# Shaping a nanobody against a DUF6894 family protein

The starting design is a nanobody modelled against a DUF6894 family protein from Acetobacteraceae, where it lies across a helix and an acidic loop.

Target: MPRFFFDIDDGETQSTDEEGTELLDGEAASREATSVLPEIARNRRLGGNRRDLTCDVRNGGGQVIFTTSLSQVGRWLKQPLQEVS

Starting design: QVQLQESGGGLVQAGGSLRLSCAASGSTSRINVMGWYRQAPGKEREFVAGITRRGRTNYADSVKGRFTISRDNAKNTVYLQMNSLKPEDTAVYYCAVALIGLGLRGLPNPDLWDYWGQGTQVTVSS

Here is the predicted structure of the unmutated complex.
Amino acid sequence: MPRFFFDIDDGETQSTDEEGTELLDGEAASREATSVLPEIARNRRLGGNRRDLTCDVRNGGGQVIFTTSLSQVGRWLKQPLQEVS
Amino acid sequence: QVQLQESGGGLVQAGGSLRLSCAASGSTSRINVMGWYRQAPGKEREFVAGITRRGRTNYADSVKGRFTISRDNAKNTVYLQMNSLKPEDTAVYYCAVALIGLGLRGLPNPDLWDYWGQGTQVTVSS
Repeated sequence: MPRFFFDIDDGETQSTDEEGTELLDGEAASREATSVLPEIARNRRLGGNRRDLTCDVRNGGGQVIFTTSLSQVGRWLKQPLQEVS
Repeated sequence: QVQLQESGGGLVQAGGSLRLSCAASGSTSRINVMGWYRQAPGKEREFVAGITRRGRTNYADSVKGRFTISRDNAKNTVYLQMNSLKPEDTAVYYCAVALIGLGLRGLPNPDLWDYWGQGTQVTVSS
């Protein structure tokens, strides 16, 4: 089976997949990326009103063939107490 | 969701051996990388060893040559054989898994691991 590589960027840390996973084809790899990304997001609780998590799928030739992302954007409709960073 | 349970910790004399095990349960089909960290009292959690699905390994310099990591993919279980134990190996040992394949350089970065076990105590007496 062909091998696919899943690179993650969570807005703070980038991880490069050097091992890869054997999957049936690129569509199977796209489904794997889409299904795993929410689980990773639950495990990496990031602060702030916006977070973006991206997974890029690379094939054996090093080409990015699919990308998927999750974005969560919060917005205050009434002002909370101001916090300084 | 993945749950991790370590076992095999205990008290051993310096020069002795222990074998740790960690079984993963739950949604285990997505587990890619498994590994071990340890934390001594008053210290930061440090990387010990990691193993990819294909069996590639990385070890902390302090344990290289003494510890061996292995895994059984069918049982979703990782093992740490610890030989020639020293008092400085005393720590709580934590199992960890990642859902994506990490490069060997990524294994020592604890922020890249997705699930952690509860830990098992290893105590090496002089």

Residues are numbered sequentially along each chain, not by an antibody scheme. On the target's helix, R30 of the binder's CDR1 forms salt bridges with E32 and E39. From CDR3, L99 rests against target V36, E39 and I40, while D114 pairs with target R44 and Y115 hydrogen bonds to target E39 and N43. From CDR2, T52 and R54 hold E19 in the target's loop.

Every structure and effect on binding here is a computational prediction, not a measurement. Each round tests one or more swaps in the binder against the baseline, the best design so far.

## Round 1: G101S+D114R

Problem: If G101S+D114R is the only difference from the baseline, does predicted binding stay the same?

Solution: No, it falls sharply. The variant has no reliable pose, so its contacts cannot be read. Binder D114 pairs with target R44 in the baseline, and an arginine there plausibly brings repulsion, but G101S may also contribute.

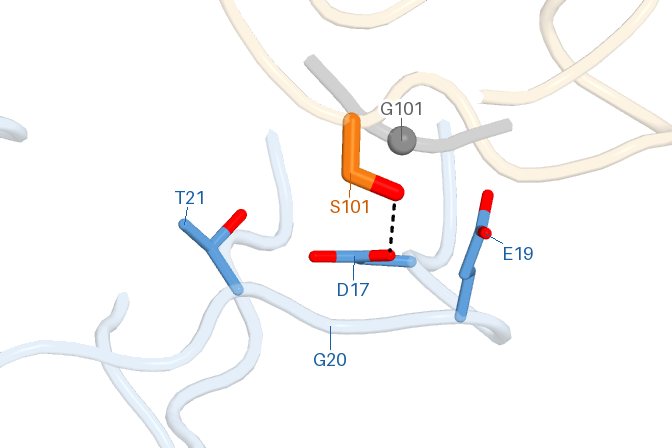
G101S near target D17, E19, G20 and T21, with the old residue in gray, the new in orange and the target's in blue. Only one of the repeated predictions is pictured each time, with dashes for its possible hydrogen bonds; the text follows the consensus of the predictions, so the two can differ.

## Round 2: A98V

Problem: Is A98V a gain or a loss for predicted binding?

Solution: Neither one. Alanine and valine both lack a lasting contact with the target. Elsewhere, binder R56 gains salt bridges to target E18 and E19 while binder I100 leaves target I8. The baseline stays.

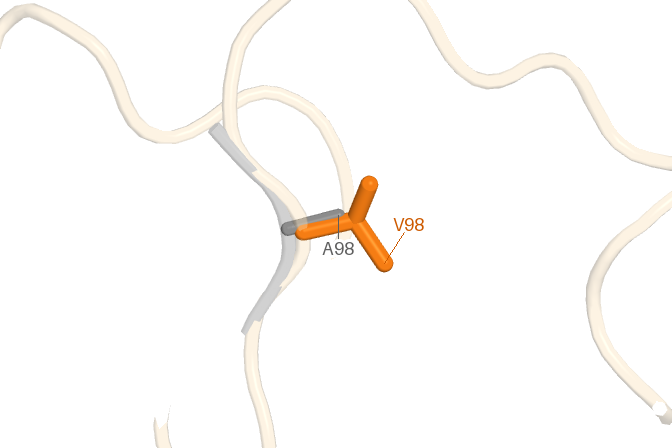
A98V, with no target residue near enough to draw.

## Round 3: I100Y

Problem: Is I100Y an upgrade over the baseline for modelled binding?

Solution: No, it's a sideways move. Isoleucine touches target I8, whereas tyrosine lies against target F6, E32 and V36 and hydrogen bonds to E32. Binder L99 meanwhile loses target V36, so the ring seems to trade one set of contacts for another. It is not kept.

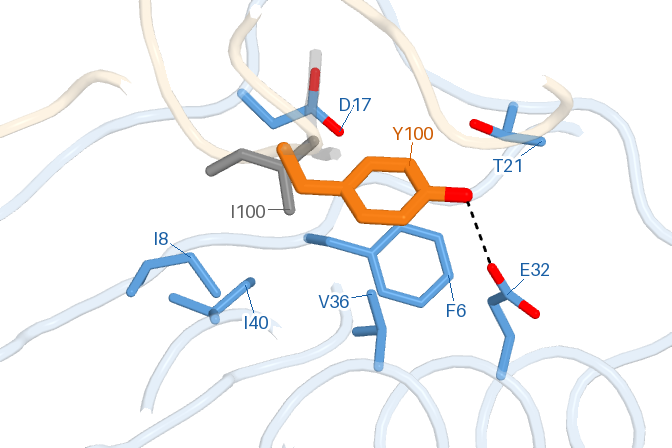
I100Y among target F6, I8, E32 and V36.

## Round 4: D114Q

Problem: Can you tell whether predicted binding gets worse or better with D114Q?

Solution: Better, most likely. Aspartate's salt bridge to target R44 gives way to glutamine packing against target E39 and I40. A neutral amide may sit more comfortably than a negative charge near the acidic E39. D114Q joins the baseline.

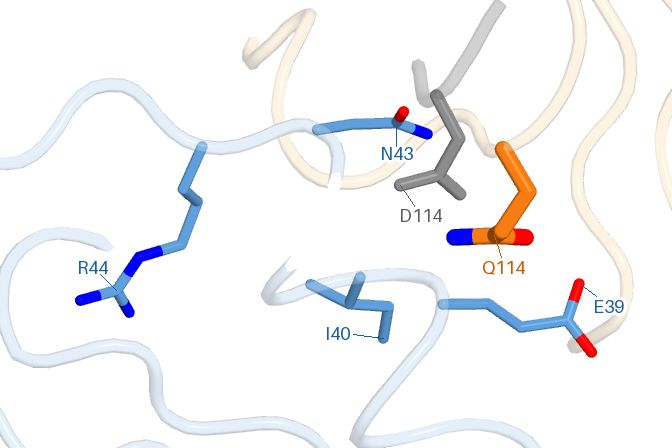
D114Q beside target E39, I40, N43 and R44.

## Round 5: R30Y

Problem: With R30Y as the only change, is binding expected to stay the same?

Solution: No, it drops steeply. Arginine forms salt bridges with target E32 and E39 and a hydrogen bond with S35, while the tyrosine variant cannot be placed with confidence. This acidic stretch of helix probably needs a positive charge that the ring cannot supply.

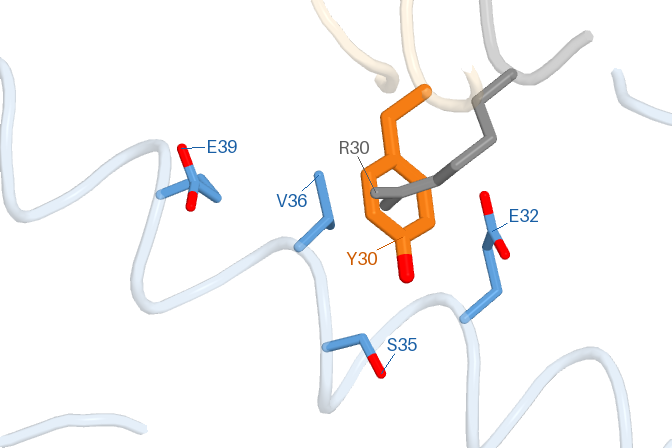
R30Y facing target E32, S35, V36 and E39.

## Round 6: G101N

Problem: Does G101N bring a gain or a loss in computed binding?

Solution: A gain. Glycine only grazes the target, whereas asparagine rests on target D17 and hydrogen bonds to it and to the backbone of G20. These links to the loop appear to outweigh the loss of binder R30's bonds to target E32 and S35. G101N is carried forward.

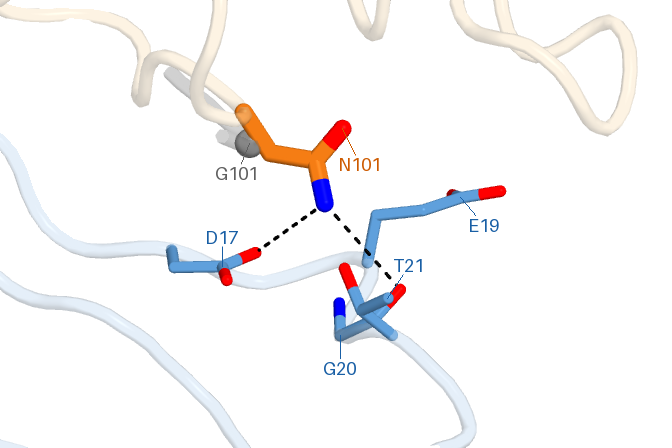
G101N beside target D17, E19, G20 and T21.

## Round 7: R105L+D111Y

Problem: Is R105L+D111Y an upgrade for predicted binding?

Solution: No, it's a large downgrade. Position 105 skims target T13 and Q14 either way, and the tyrosine gains packing against target R44 and R45. However, binder R30 regains target E32 and S35 while losing its bridge to E39, and binder N101 loses its hydrogen bond to target D17. Those losses may matter, though neither swap can be singled out.

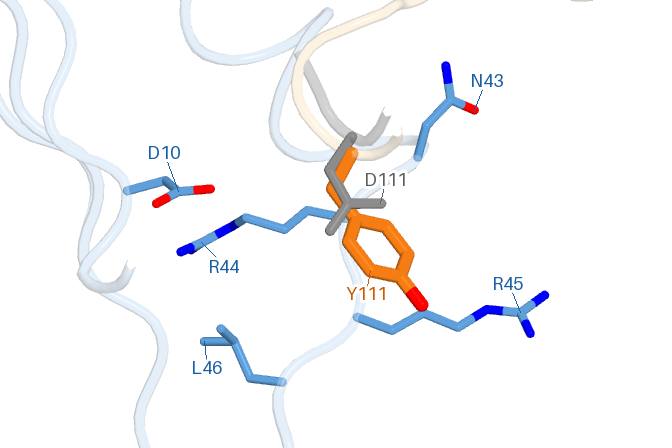
D111Y near target D10, R44 and R45.

## Round 8: R54S+Q114D

Problem: Does modelled binding get worse or better with R54S+Q114D?

Solution: Much worse, most likely. In the baseline, R54 lies against target E19 and Q114 against target E39 and I40, but the variant finds no dependable pose. Both swaps make the binder more negative, which may suit this acidic surface poorly, though their separate effects are unknown.

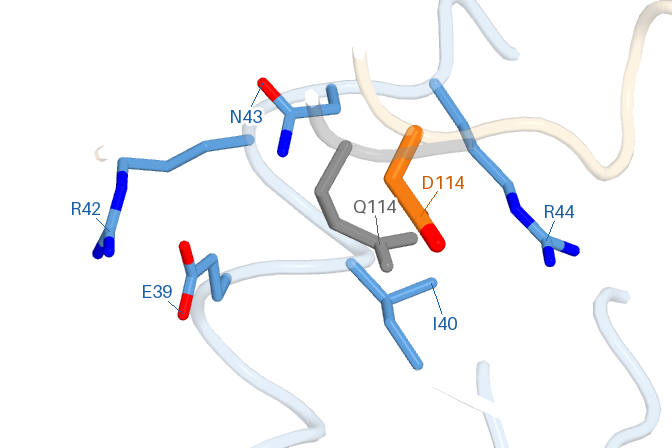
Q114D near target E39, I40, N43 and R44.

## Round 9: I31L+G106L

Problem: If only I31L+G106L separates a variant from the baseline, does predicted binding hold level?

Solution: No, it rises. Position 31 makes no steady contact before or after, while L106 settles against target T13 and S15, which glycine hardly reaches. Binder R30 also recovers target E32, S35 and V36, though binder G103 loses its backbone bonds to the loop. Added packing may explain the gain, but the swaps share the credit and both are kept.

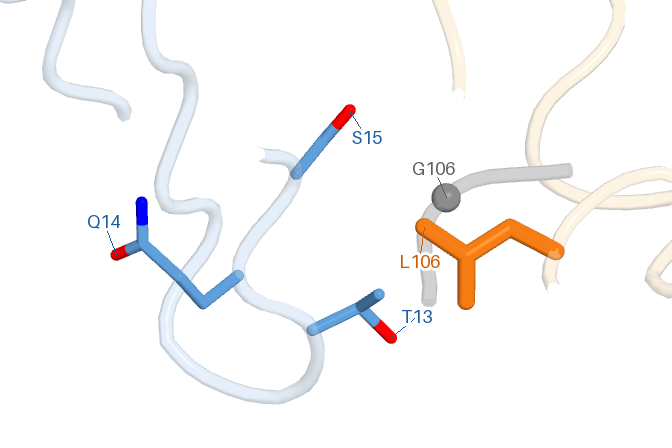
G106L beside target T13, Q14 and S15.

## Round 10: L99I+I100K

Problem: Is L99I+I100K a gain or a loss for expected binding?

Solution: Neither one. Position 99 keeps target E39 and adds V36 and I40. Lysine at 100 keeps target I8, presumably through its hydrocarbon stem, and exchanges I40 for a hydrogen bond to S15. The extra contacts bring no clear benefit, and the baseline stands.

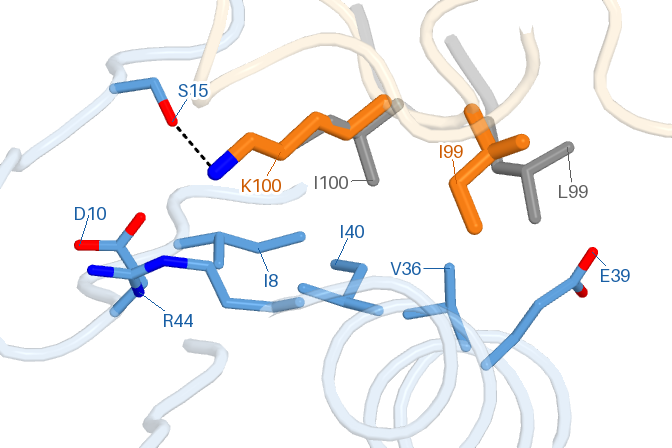
L99I+I100K among target I8, S15, V36, E39 and I40.

## Round 11: R54E+N109Q

Problem: Does R54E+N109Q upgrade the baseline's predicted binding?

Solution: No, it's a severe downgrade. Glutamate turns arginine's like-charge encounter with target R3 into a salt bridge, but puts a negative charge beside target E19. Position 109 only brushes target T13 in both forms. Repulsion at E19 is a plausible cause, although this pair does not isolate it.

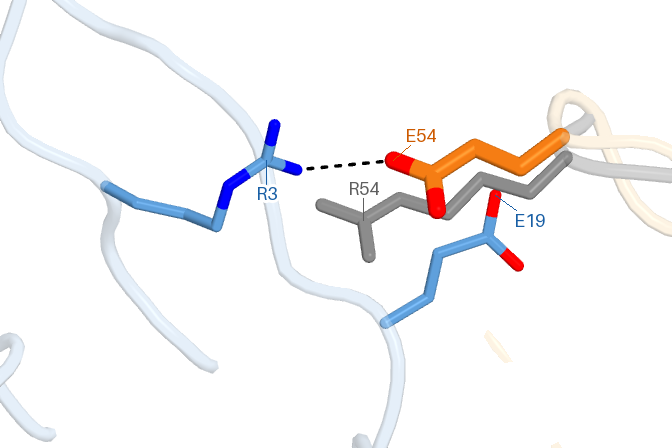
R54E with target R3 and E19.

## Round 12: R54G+Q114D

Problem: Can you say whether computed binding gets worse or better with R54G+Q114D?

Solution: Most likely neither. Glycine loses arginine's packing on target E19 but keeps the backbone hydrogen bond, and D114 restores the salt bridge to target R44. The contrast with round 8 could reflect glycine's flexibility or the newer baseline, so charge alone is an incomplete explanation. Neither swap is kept.

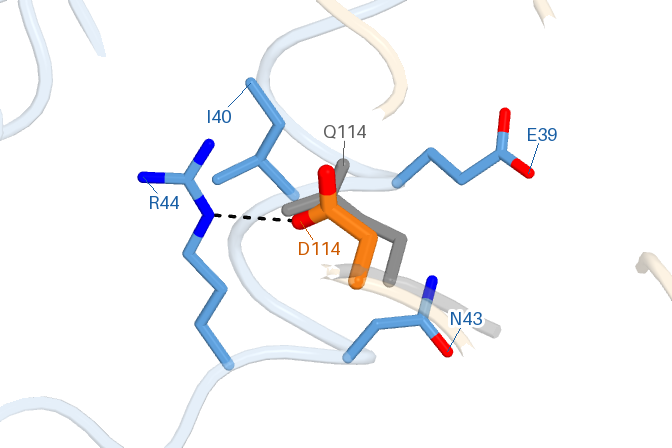
Q114D beside target E39, I40, N43 and R44.

## Round 13: R54P+L112H

Problem: If R54P+L112H is the only difference, does modelled binding remain the same?

Solution: No, it decreases greatly. Proline, which has no backbone NH, nearly loses touch with target E19, and binder T52's hydrogen bond to that residue disappears too. Histidine at 112 trades packing on target T13 for a hydrogen bond to R44. A loosened hold on E19 may be responsible, though either swap could contribute.

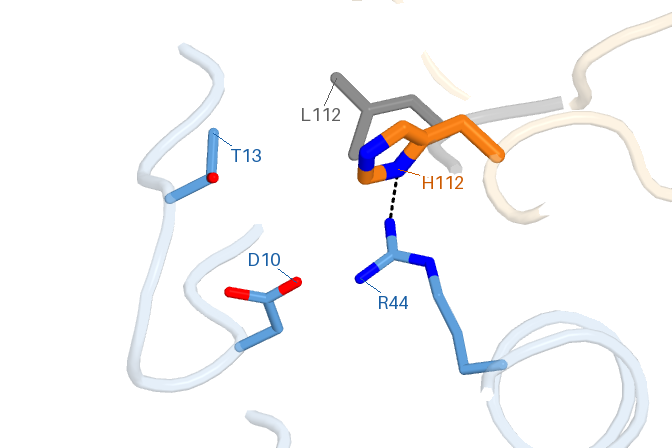
L112H near target D10, T13 and R44.

## Round 14: R56W+W113F

Problem: Is R56W+W113F predicted to be a gain or a loss for binding?

Solution: A loss. Arginine lies against target E19 and forms a salt bridge with it, while the uncharged tryptophan makes only glancing contact. Position 113 gives up a faint touch on target N43. The missing charge pair is the likeliest explanation, but it is not tested alone.

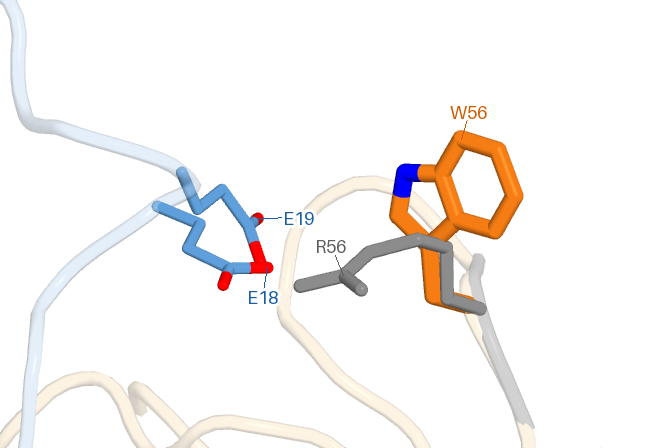
R56W beside target E18 and E19.

## Round 15: I100A

Problem: Is I100A an upgrade in computed binding?

Solution: No, it's a step sideways. Isoleucine nestles against target I8 and I40, which alanine scarcely reaches, while binder L99 picks up target V36. Either that packing contributes little or its neighbors compensate. The baseline keeps isoleucine.

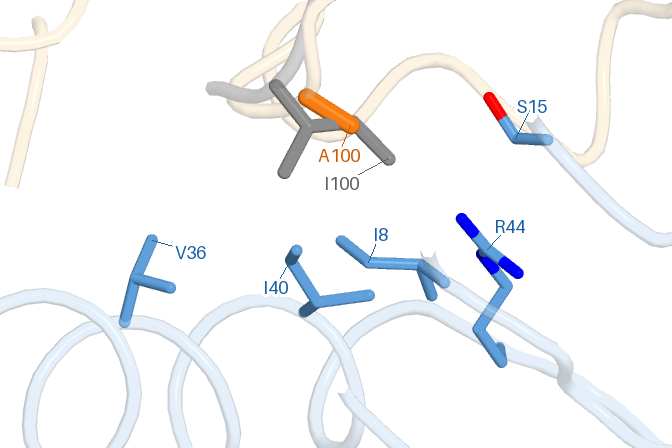
I100A near target I8, V36 and I40.

## Round 16: R54V+I100L

Problem: Is binding expected to get worse or better with R54V+I100L?

Solution: Far worse, most likely. Valine still touches target E19 but lacks the backbone hydrogen bond. Leucine keeps target I8 and I40 and adds F6 and V36. Since position 100 tolerates other swaps, suspicion falls on R54V, without proof.

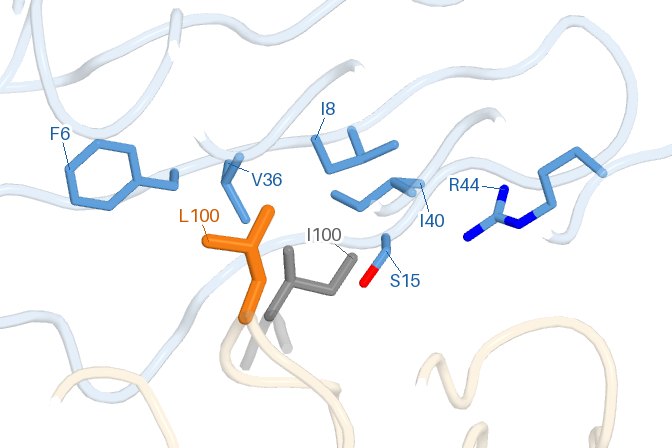
I100L among target F6, I8, V36 and I40.

## Round 17: N32T

Problem: With N32T alone, does predicted binding stay where it is?

Solution: No, it decreases. Asparagine only just reaches target T21, and threonine has no steady partner. The contacts do not explain this result.

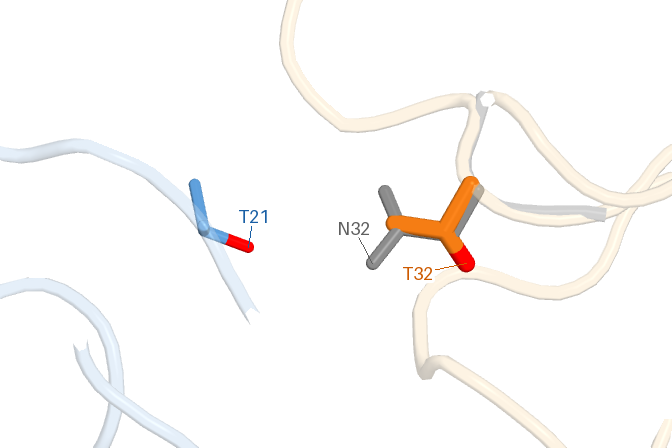
N32T near target T21.

## Round 18: R30S+R56G

Problem: Does R30S+R56G mean a gain or a loss for modelled binding?

Solution: A large loss. Serine hydrogen bonds to target E32 but lacks arginine's packing and salt bridges on the helix. Glycine at 56 gives up the bridge to target E19. Removing positive charge from both acidic patches probably accounts for the drop, in unknown shares.

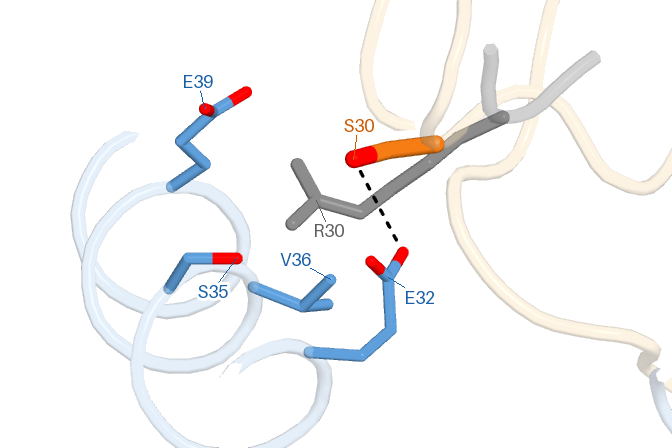
R30S facing target E32, S35, V36 and E39.

## What this target wants from a binder

The best design carries I31L+G101N+G106L+D114Q. It has a confidently modelled interface and is predicted to bind far better than the start.

Final design: QVQLQESGGGLVQAGGSLRLSCAASGSTSRLNVMGWYRQAPGKEREFVAGITRRGRTNYADSVKGRFTISRDNAKNTVYLQMNSLKPEDTAVYYCAVALINLGLRLLPNPDLWQYWGQGTQVTVSS

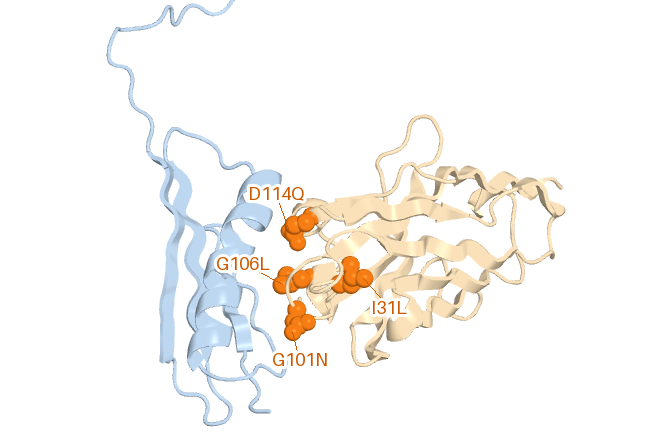
The final complex, with the target in pale blue, the binder in pale orange and the side chains that differ from the start as orange spheres.

The predictions favor long, positive side chains facing the target's acidic patches: binder R30 across target E32 and E39, and binder R56 at target E19, supported by T52 and R54 of CDR2. Arginine is the safest choice at 54 despite the nearby target R3. Its replacements all come paired with other swaps, and only the glycine variant holds level.

In CDR3, they favor neutral amides, with N101 bonding to target D17 and Q114 resting on target I40 and N43. Leucine at 106, introduced together with L31, covers target T13 and S15. Binder Y115 bonds to target E39 and R42, though no round tests it. Position 100 accepts both alanine and tyrosine, with no predicted reward for extra bulk.

The predictions argue against replacing binder R30 or R56 with uncharged residues, loosening the hold on target E19, or placing an acid beside it. They also advise care with residues such as binder N32, which can matter despite making little contact.